A helical minibinder against an actinomycete oxygenase domain

The starting design was a 63-residue minibinder that laid two helices against an Actinomycetes protein described as containing an ER-bound oxygenase mpaB/mpaB'/rubber oxygenase catalytic domain.

Target sequence: MSTEARLPTVTPLGPDSVAWHVVGDRRLLLGAGTALLLQVAHPVVGAGVHDHSNYTEDPWGRLDRTIDSLLSQVFGGREAVAEAERLREMHKAIKGVDHHGERYHALNPEAYWWVHGSTFWTTVRMHEVFVQPLPDKEKRRFYAEWRRVGLLLGLREHHMPEDLEGFEAYFDDVVANRLEDNHTVRELLRSITMRDTPPPPWWFLPEALWRPVRPAGGNVLTLCAIGLLPPALRERLSLKWTDTDERRLRRLGAITRAAGKRVPDRIRLYPKAYRAKSLDDVH

Starting binder: MDDEEKEYYEELFEAFEIIKEKLVDRLKSNKDDDDDDDGNVMYYIFILVALLFEMEQFREEAE

A model of the two together, with the target as the first chain:
């Protein structure tokens, strides 16, 4: 008798979720470089990004689309299911040969789970540094919620560790044994410096002001991208991280936490998150 | 601090002051502005923080 597993009925996340508290804050931008580095250091993901992405040609557009997709998965309600289906369809065409001559496909469950899992890890890490540490109980609940999002994306229960401890062991194993220094990692590191980055589309100020902003922004984003990485990956990628760098990251964290407390939700949150919160308040 | 570092610091400081003034003006403008501008305010806050953070390293070196 065939025992083909049925996909579970998965309820989208709602306002009671920890995910709504931690996702949607524009400070998540500061973790984007770390998440991308973790992801492209995986051979399958790195090859797919290299072959099929324009992150070096349109970095602002790529960032915006990535964040919007994440927000749709968390805040989209019933639309999160549709977004997950669109993502799966889009990724069906992403396949090729990786840096080692091995065939890859973006829907490979190991790679697909790694992208989703590393996003969770980075969100927790960036929240700790730039917002506030999550208590263990909330972190466990957030992981369970993130597994539900994974189910919406087409991952199955056996792809994802059952609990936070299992995830942490899995994450450490991937970092130690599967991630690599590769061409895509090096291209991404250069992009994060903002060395050649044009002003973002929302830049309405004179071009002269972008000239000093670009390197200042690049230096901060580079500090965040490298500083939030697991130390083992920094070593694997030969990225220097001194005590001075660590103090600078902690100081940036303190400034960012303090500034964030003074910023109204309308400004601090991405539009999808703010609209979702506003609709919930009405009902 | 050498002449290049001093010039860079002065560029950072000038950019900070100008962007701060324009951000304050934008926050005071009426509701005729596009609603999308509210989201960009947070990005300008990040930029002000980045400029301050970059300038702080020169003060530490100057001492």
């Amino acid at each position: 008798m065939s025992t083909e597993a049925r996909l579970p009925t998965v309820t989208p996340l709602g306002p009671d979720s920890v995910a709504w508290h931690v996702v949607g804050d524009r400070r998540l931008l500061l973790g984007a470089g770390t998440a991308l580095l973790l992801q492209v250091a995986h051979p399958v993901v790195g090859a797919g990004v290299h072959d099929h992405s324009n992150y070096t040609e349109d970095p602002w557009g790529r960032l915006d689309r990535t964040i919007d997709s994440l927000l749709s998965q968390v805040f989209g309600g019933r639309e999160a299911v549709a977004e997950a289906e669109r993502l799966r369809e889009m990724h069906k065409a992403i396949k090729g040969v990786d840096h080692h001559g091995e065939r890859y496909h973006a829907l490979n469950p190991e790679a697909y789970w790694w992208v989703h899992g590393s996003t969770f890890w980075t969100t927790v890490r960036m929240h700790e540094v730039f917002v506030q540490p999550l208590p263990d109980k909330e972190k466990r609940r957030f992981y369970a919620e993130w597994r539900r999002v994974g189910l919406l994306l087409g991952l199955r229960e056996h792809h994802m560790p059952e609990d936070l401890e299992g995830f942490e062991a899995y994450f450490d194993d991937v970092v130690a044994n599967r991630l690599e220094d590769n061409h895509t990692v090096r291209e991404l590191l250069r992009s994060i410096t903002m060395r050649d980055t044009p002003p973002p589309p929302w830049w309405f100020l004179p071009e002269a002001l972008w000239r000093p902003v670009r390197p200042a922004g690049g230096n901060v984003l580079t500090l965040c991208a490298i500083g939030l990485l697991p130390p083992a990956l920094r070593e694997r990628l030969s990225l220097k991280w001194t005590d001075t760098d660590e103090r600078r990251l902690r100081r940036l964290g303190a400034i960012t936490r303090a500034a964030g407390k003074r910023v109204p939700d309308r400004i601090r949150l991405y539009p999808k998150a703010y609209r979702a919160k506003s609709l919930d308040d009405v009902h | 601090m050498d002449d290049e570092e001093k010039e860079y610091y002065e560029e950072l400081f000038e950019a900070f002051e100008i962007i701060k003034e324009k951000l304050v003006d934008r926050l005071k403008s009426n509701k005729d502005d596009d609603d999308d501008d509210d989201g960009n305010v947070m990005y300008y806050i990040f930029i002000l923080v980045a400029l301050l953070f970059e300038m702080e390293q020169f003060r530490e070196e100057a001492e």

All structures and binding effects here were computed, and none was tested experimentally. The binder's first helix lay along the target from L205 to P215. The second covered a largely hydrophobic surface, including target L29, W202, V213 and V220, with target arginines near either end.

The first step changed K to V at position 22, Y to M at 43, I to T at 45 and E to W at 54. On the target, the lysine had touched L205, the tyrosine L29 and W202, and the isoleucine V263, while the glutamate had hydrogen-bonded to N219. Benchmarked against the starting design, the variant ranked lower for predicted binding and was dropped. Binder W54 lacked the hydrogen bond and T45 only grazed target V263; either loss may have mattered.

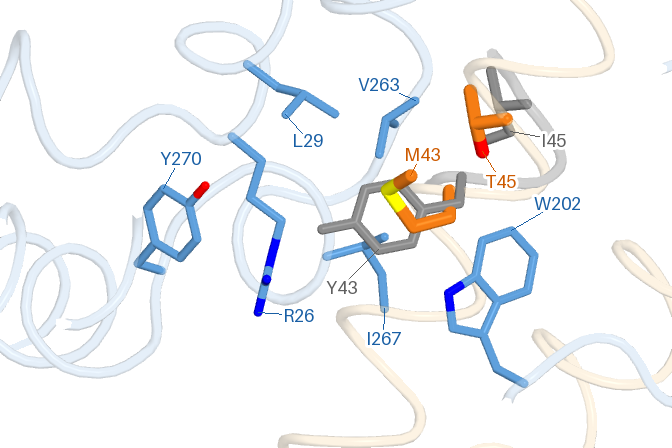
Y to M at 43 and I to T at 45 near target L29, W202 and V263, with old side chains gray, new ones orange and target residues blue. Only one of the repeated predictions is pictured each time, with dashes for its possible hydrogen bonds; the text goes by what most predictions agree on, which may be fewer bonds.

The second step changed D to K at position 32, a loop site without lasting target contact. The variant was expected to bind about as strongly as the starting design, which was retained. The lysine found no partner either, which would explain why reversing the charge mattered little.

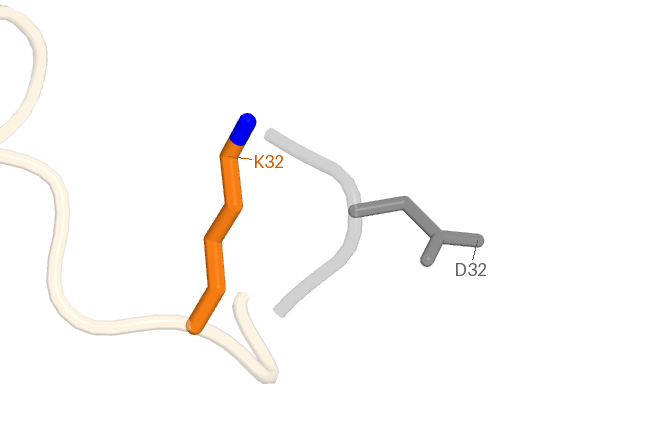
D to K at 32, with the old binder overlaid on the new pose and no target residue near enough to draw.

The third step changed Y to N at position 43, where the ring had rested against target L29 and W202. Predicted affinity moved upward, and this variant became the running best. The asparagine kept the W202 contact, while binder F46 gained target L30 and binder D38 gained target I267. A smaller side chain may have let the helix settle more closely.

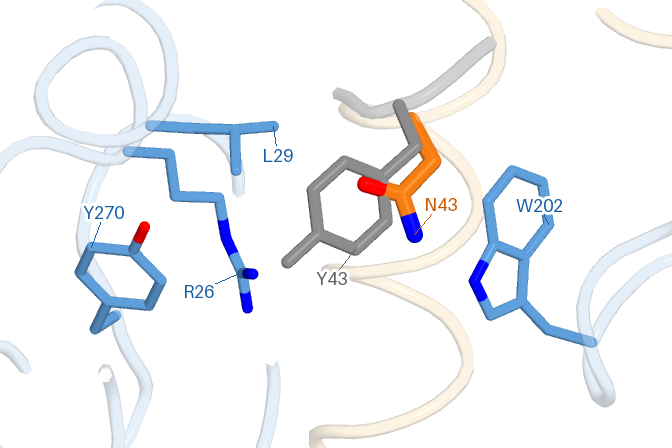
Y to N at 43, near target R26, L29 and W202.

The fourth step changed A to I at position 50, which had touched target A216 and V220. In modeled binding the variant was essentially unchanged, and it was set aside. Isoleucine also reached target G217, suggesting room for a larger aliphatic group but little reward for it alone.

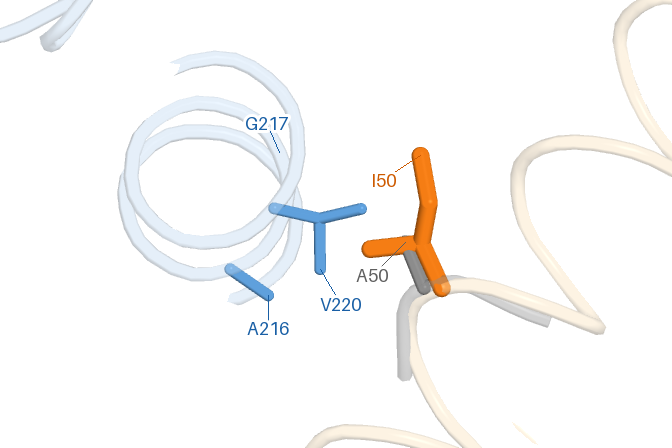
A to I at 50, beside target A216, G217 and V220.

The fifth step combined R to V at position 26, G to T at 39, A to I at 50 and F to M at 53. Binder R26 had touched target F204, G39 had grazed target R26, and A50 sat as before. Binder F53 had lain among target V220, L223, R248, R251 and L252. Against the running best, the variant ranked higher for predicted binding, and all four mutations were carried forward.

Binder T39 now hydrogen-bonded to target R26, I50 reached target G217, and M53 kept the last three of phenylalanine's neighbors while adding a backbone hydrogen bond to target R248. Binder Y8 bonded to the backbone of target A216, and E56 paired with target R251. These gains apparently outweighed contacts lost at binder positions 26 and 44, though no single mutation could be credited.

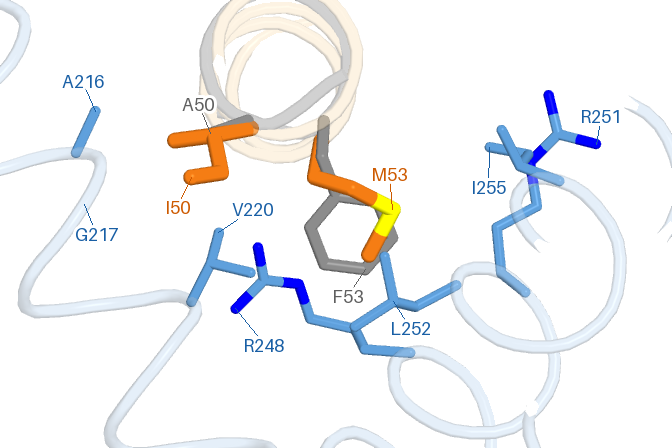
F to M at 53 and A to I at 50, with target G217, V220, R248, R251 and L252.

The sixth step again changed D to K at position 32, whose aspartate now formed a salt bridge with target R266. The variant was predicted to bind about as strongly and was not kept. Lysine scarcely reached the arginine, so this loop salt bridge was probably worth little.

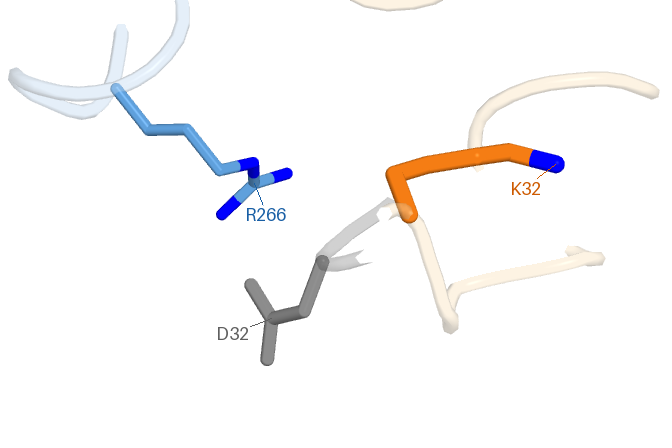
D to K at 32, near target R266.

The seventh step changed D to W at position 38, N to Y at 43, I to F at 50 and M to D at 53. Binder D38 had paired with target R266, N43 had touched target W202, and I50 and M53 had covered the patch around target V220 and L252. Computed affinity moved sharply downward, and the running best stood. Binder D53 formed salt bridges with target R248 and R251 but left L252, F50 reached target L30, and the hydrogen bonds from binder Y8 and T39 disappeared. Charge in a partly hydrophobic site, added aromatic bulk, or both may have disturbed the fit.

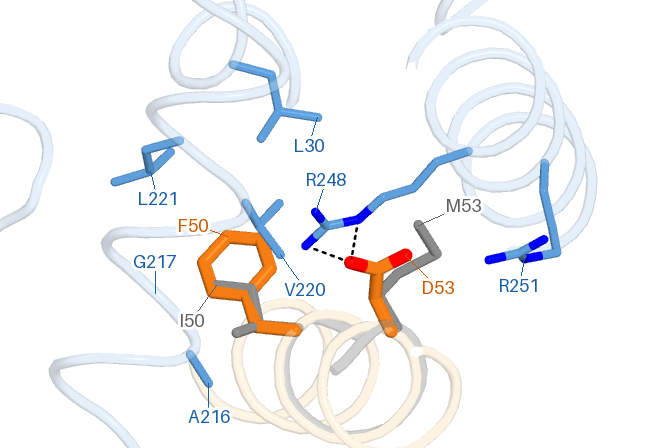
M to D at 53 and I to F at 50, with target L30, V220, R248 and R251.

The eighth step changed L to E at position 52, which had only brushed target I255. Binding-wise, the variant was modeled as about unchanged, and leucine stayed. The glutamate made no persistent contact, consistent with a peripheral site where a charge could remain solvated.

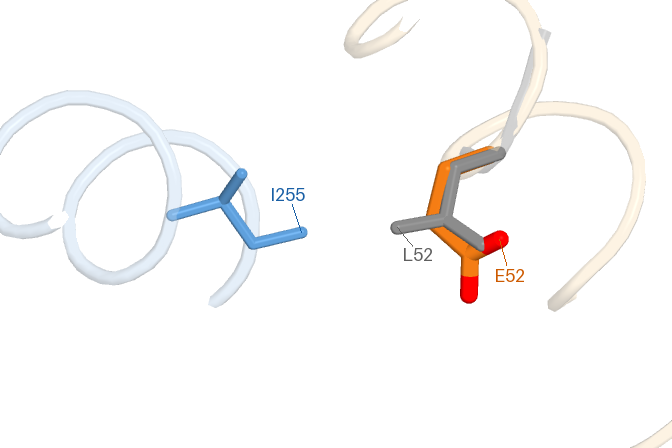
L to E at 52, near target I255.

The ninth step changed E to D at position 7, D to F at 38, M to Y at 42 and L to I at 51. On the target, the old residues had respectively grazed R211, paired with R266, touched R26 and I267, and touched V213. The variant ranked about equally with the running best for predicted binding and was not adopted. Binder F38 and Y42 kept the same neighbors, although the salt bridge at 38 vanished and contacts at 7 and 51 faded. New salt bridges, from binder D35 and E60 to target R266 and R251, may have compensated.

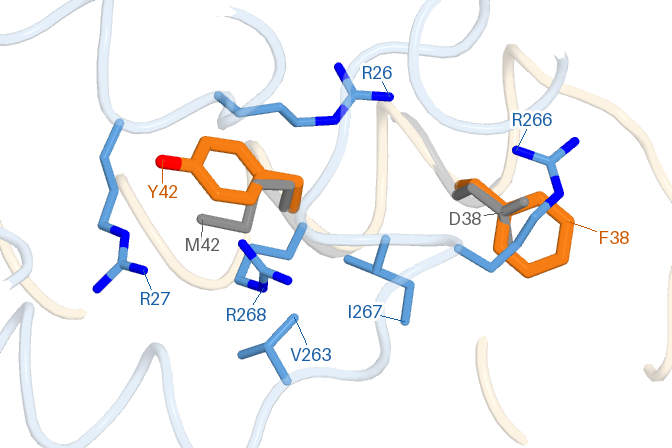
M to Y at 42 and D to F at 38, with target R26, R266 and I267.

The tenth step changed D to N at position 38, V to A at 41 and V to I at 49. The aspartate had contacted target R266 and I267, and the valines target I267 and I255, respectively. The variant was predicted to bind more strongly, and it became the running best. All three sites kept their neighbors, and binder I45 settled against target V263, while the salt bridge at 38 was lost. A better steric fit was plausible, but the contacts did not reveal which mutation helped.

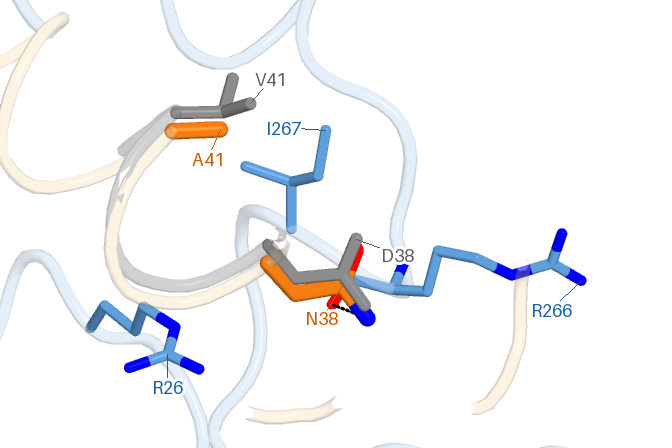
D to N at 38 and V to A at 41, with target R26, R266 and I267.

The eleventh step changed Y to F at position 8, N to Y at 43 and E to N at 54. Binder Y8 had hydrogen-bonded to the backbone of target A216, N43 had touched target W202, and E54 had bonded to target N219. Predicted affinity moved downward, and the mutations were discarded. Lacking a hydroxyl, F8 lost its hydrogen bond, whereas N54 bonded to both target A216 and N219. The missing hydroxyl and the restored bulk at 43, still against target W202, were the likelier causes.

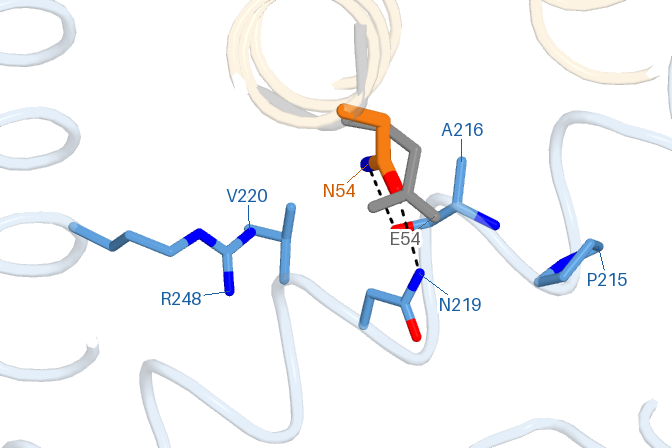
E to N at 54, with target A216, N219 and V220.

The twelfth step changed D to K at position 32, D to E at 35 and E to N at 54. Binder D32 had no stable partner, D35 paired with target R275, and E54 bonded to target N219. Predicted binding was about unchanged, so the running best remained. Binder K32 touched target R266, E35 preserved the salt bridge, and N54 again made both hydrogen bonds. Asparagine at 54 thus seemed tolerable, supporting the reading of the previous step.

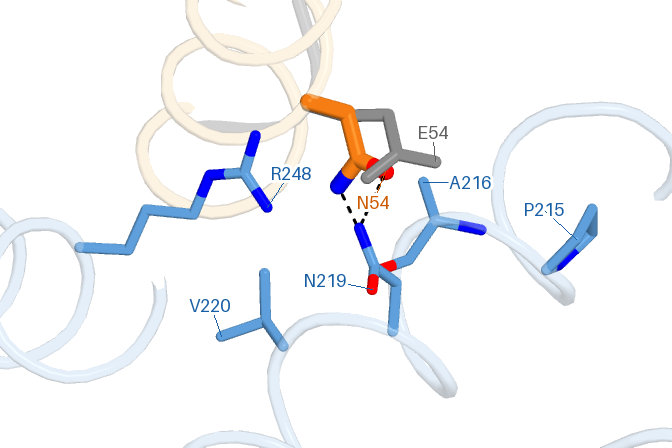
E to N at 54, near target P215, A216 and N219.

The thirteenth step changed A to L at position 41, M to L at 42 and M to T at 53. The first two had touched target I267, with M42 also against target R26, while M53 met target R248, R251 and L252. Benchmarked against the running best, the variant ranked far lower for predicted binding and was dropped. The leucines kept their sites' contacts, but T53 touched only target V220, and binder Y8, I45 and L51 each lost a packing contact. Short, branched threonine probably filled the site poorly, although crowding at 41 could have contributed.

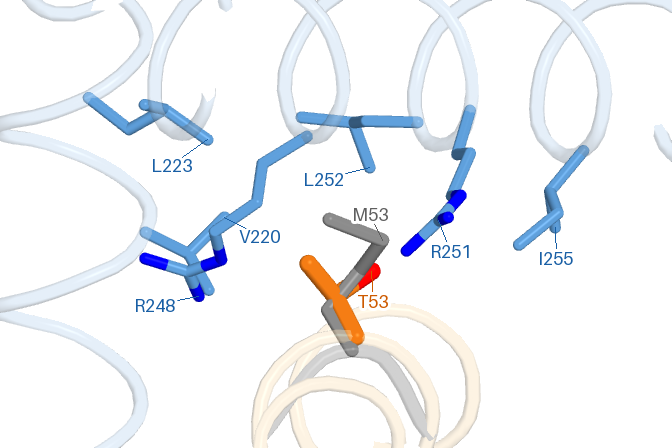
M to T at 53, with target V220, R248, R251 and L252.

The fourteenth step changed E to D at position 61, which had no sustained contact with the target. The variant was expected to bind about as strongly and was not retained. The aspartate also stayed clear, so shortening the side chain presumably cost nothing at the interface.

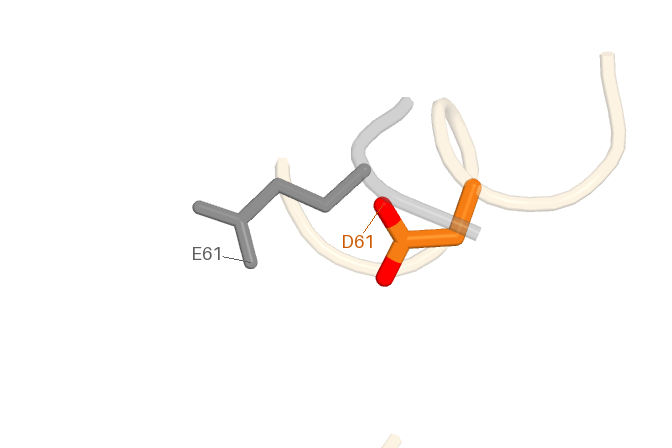
E to D at 61, with no target residue close enough to draw.

The best design overall came from the tenth step and ranked far above the start for predicted binding, with a confidently modeled interface. Its new residues were V26, N38, T39, A41, N43, I49, I50 and M53.

Final binder: MDDEEKEYYEELFEAFEIIKEKLVDVLKSNKDDDDDDNTNAMNYIFILIILLMEMEQFREEAE

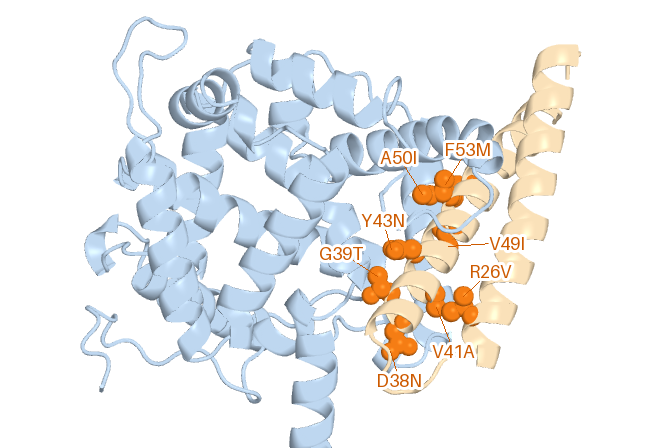
The final complex, with the target pale blue, the binder pale orange and side chains differing from the start as orange spheres.

The predictions favored a hydrophobic face on the binder's second helix, built from M42, I45, F46, I47, I49, I50 and L51 and supported by L12, I18 and I19 on the first. Around it lay hydrogen-bonding groups at binder positions 8, 39 and 54, and acids at 11, 35 and 56 facing target arginines. The clearest preference was for compact asparagine over tyrosine at 43. Evidence from combined mutations also favored a long nonpolar side chain at 53 and perhaps a small one at 41, while 32 and 38 needed no salt bridge. The predictions argued against short polar or charged residues at 53 and, less certainly, against an aromatic ring at 50 or removing the hydroxyl at 8.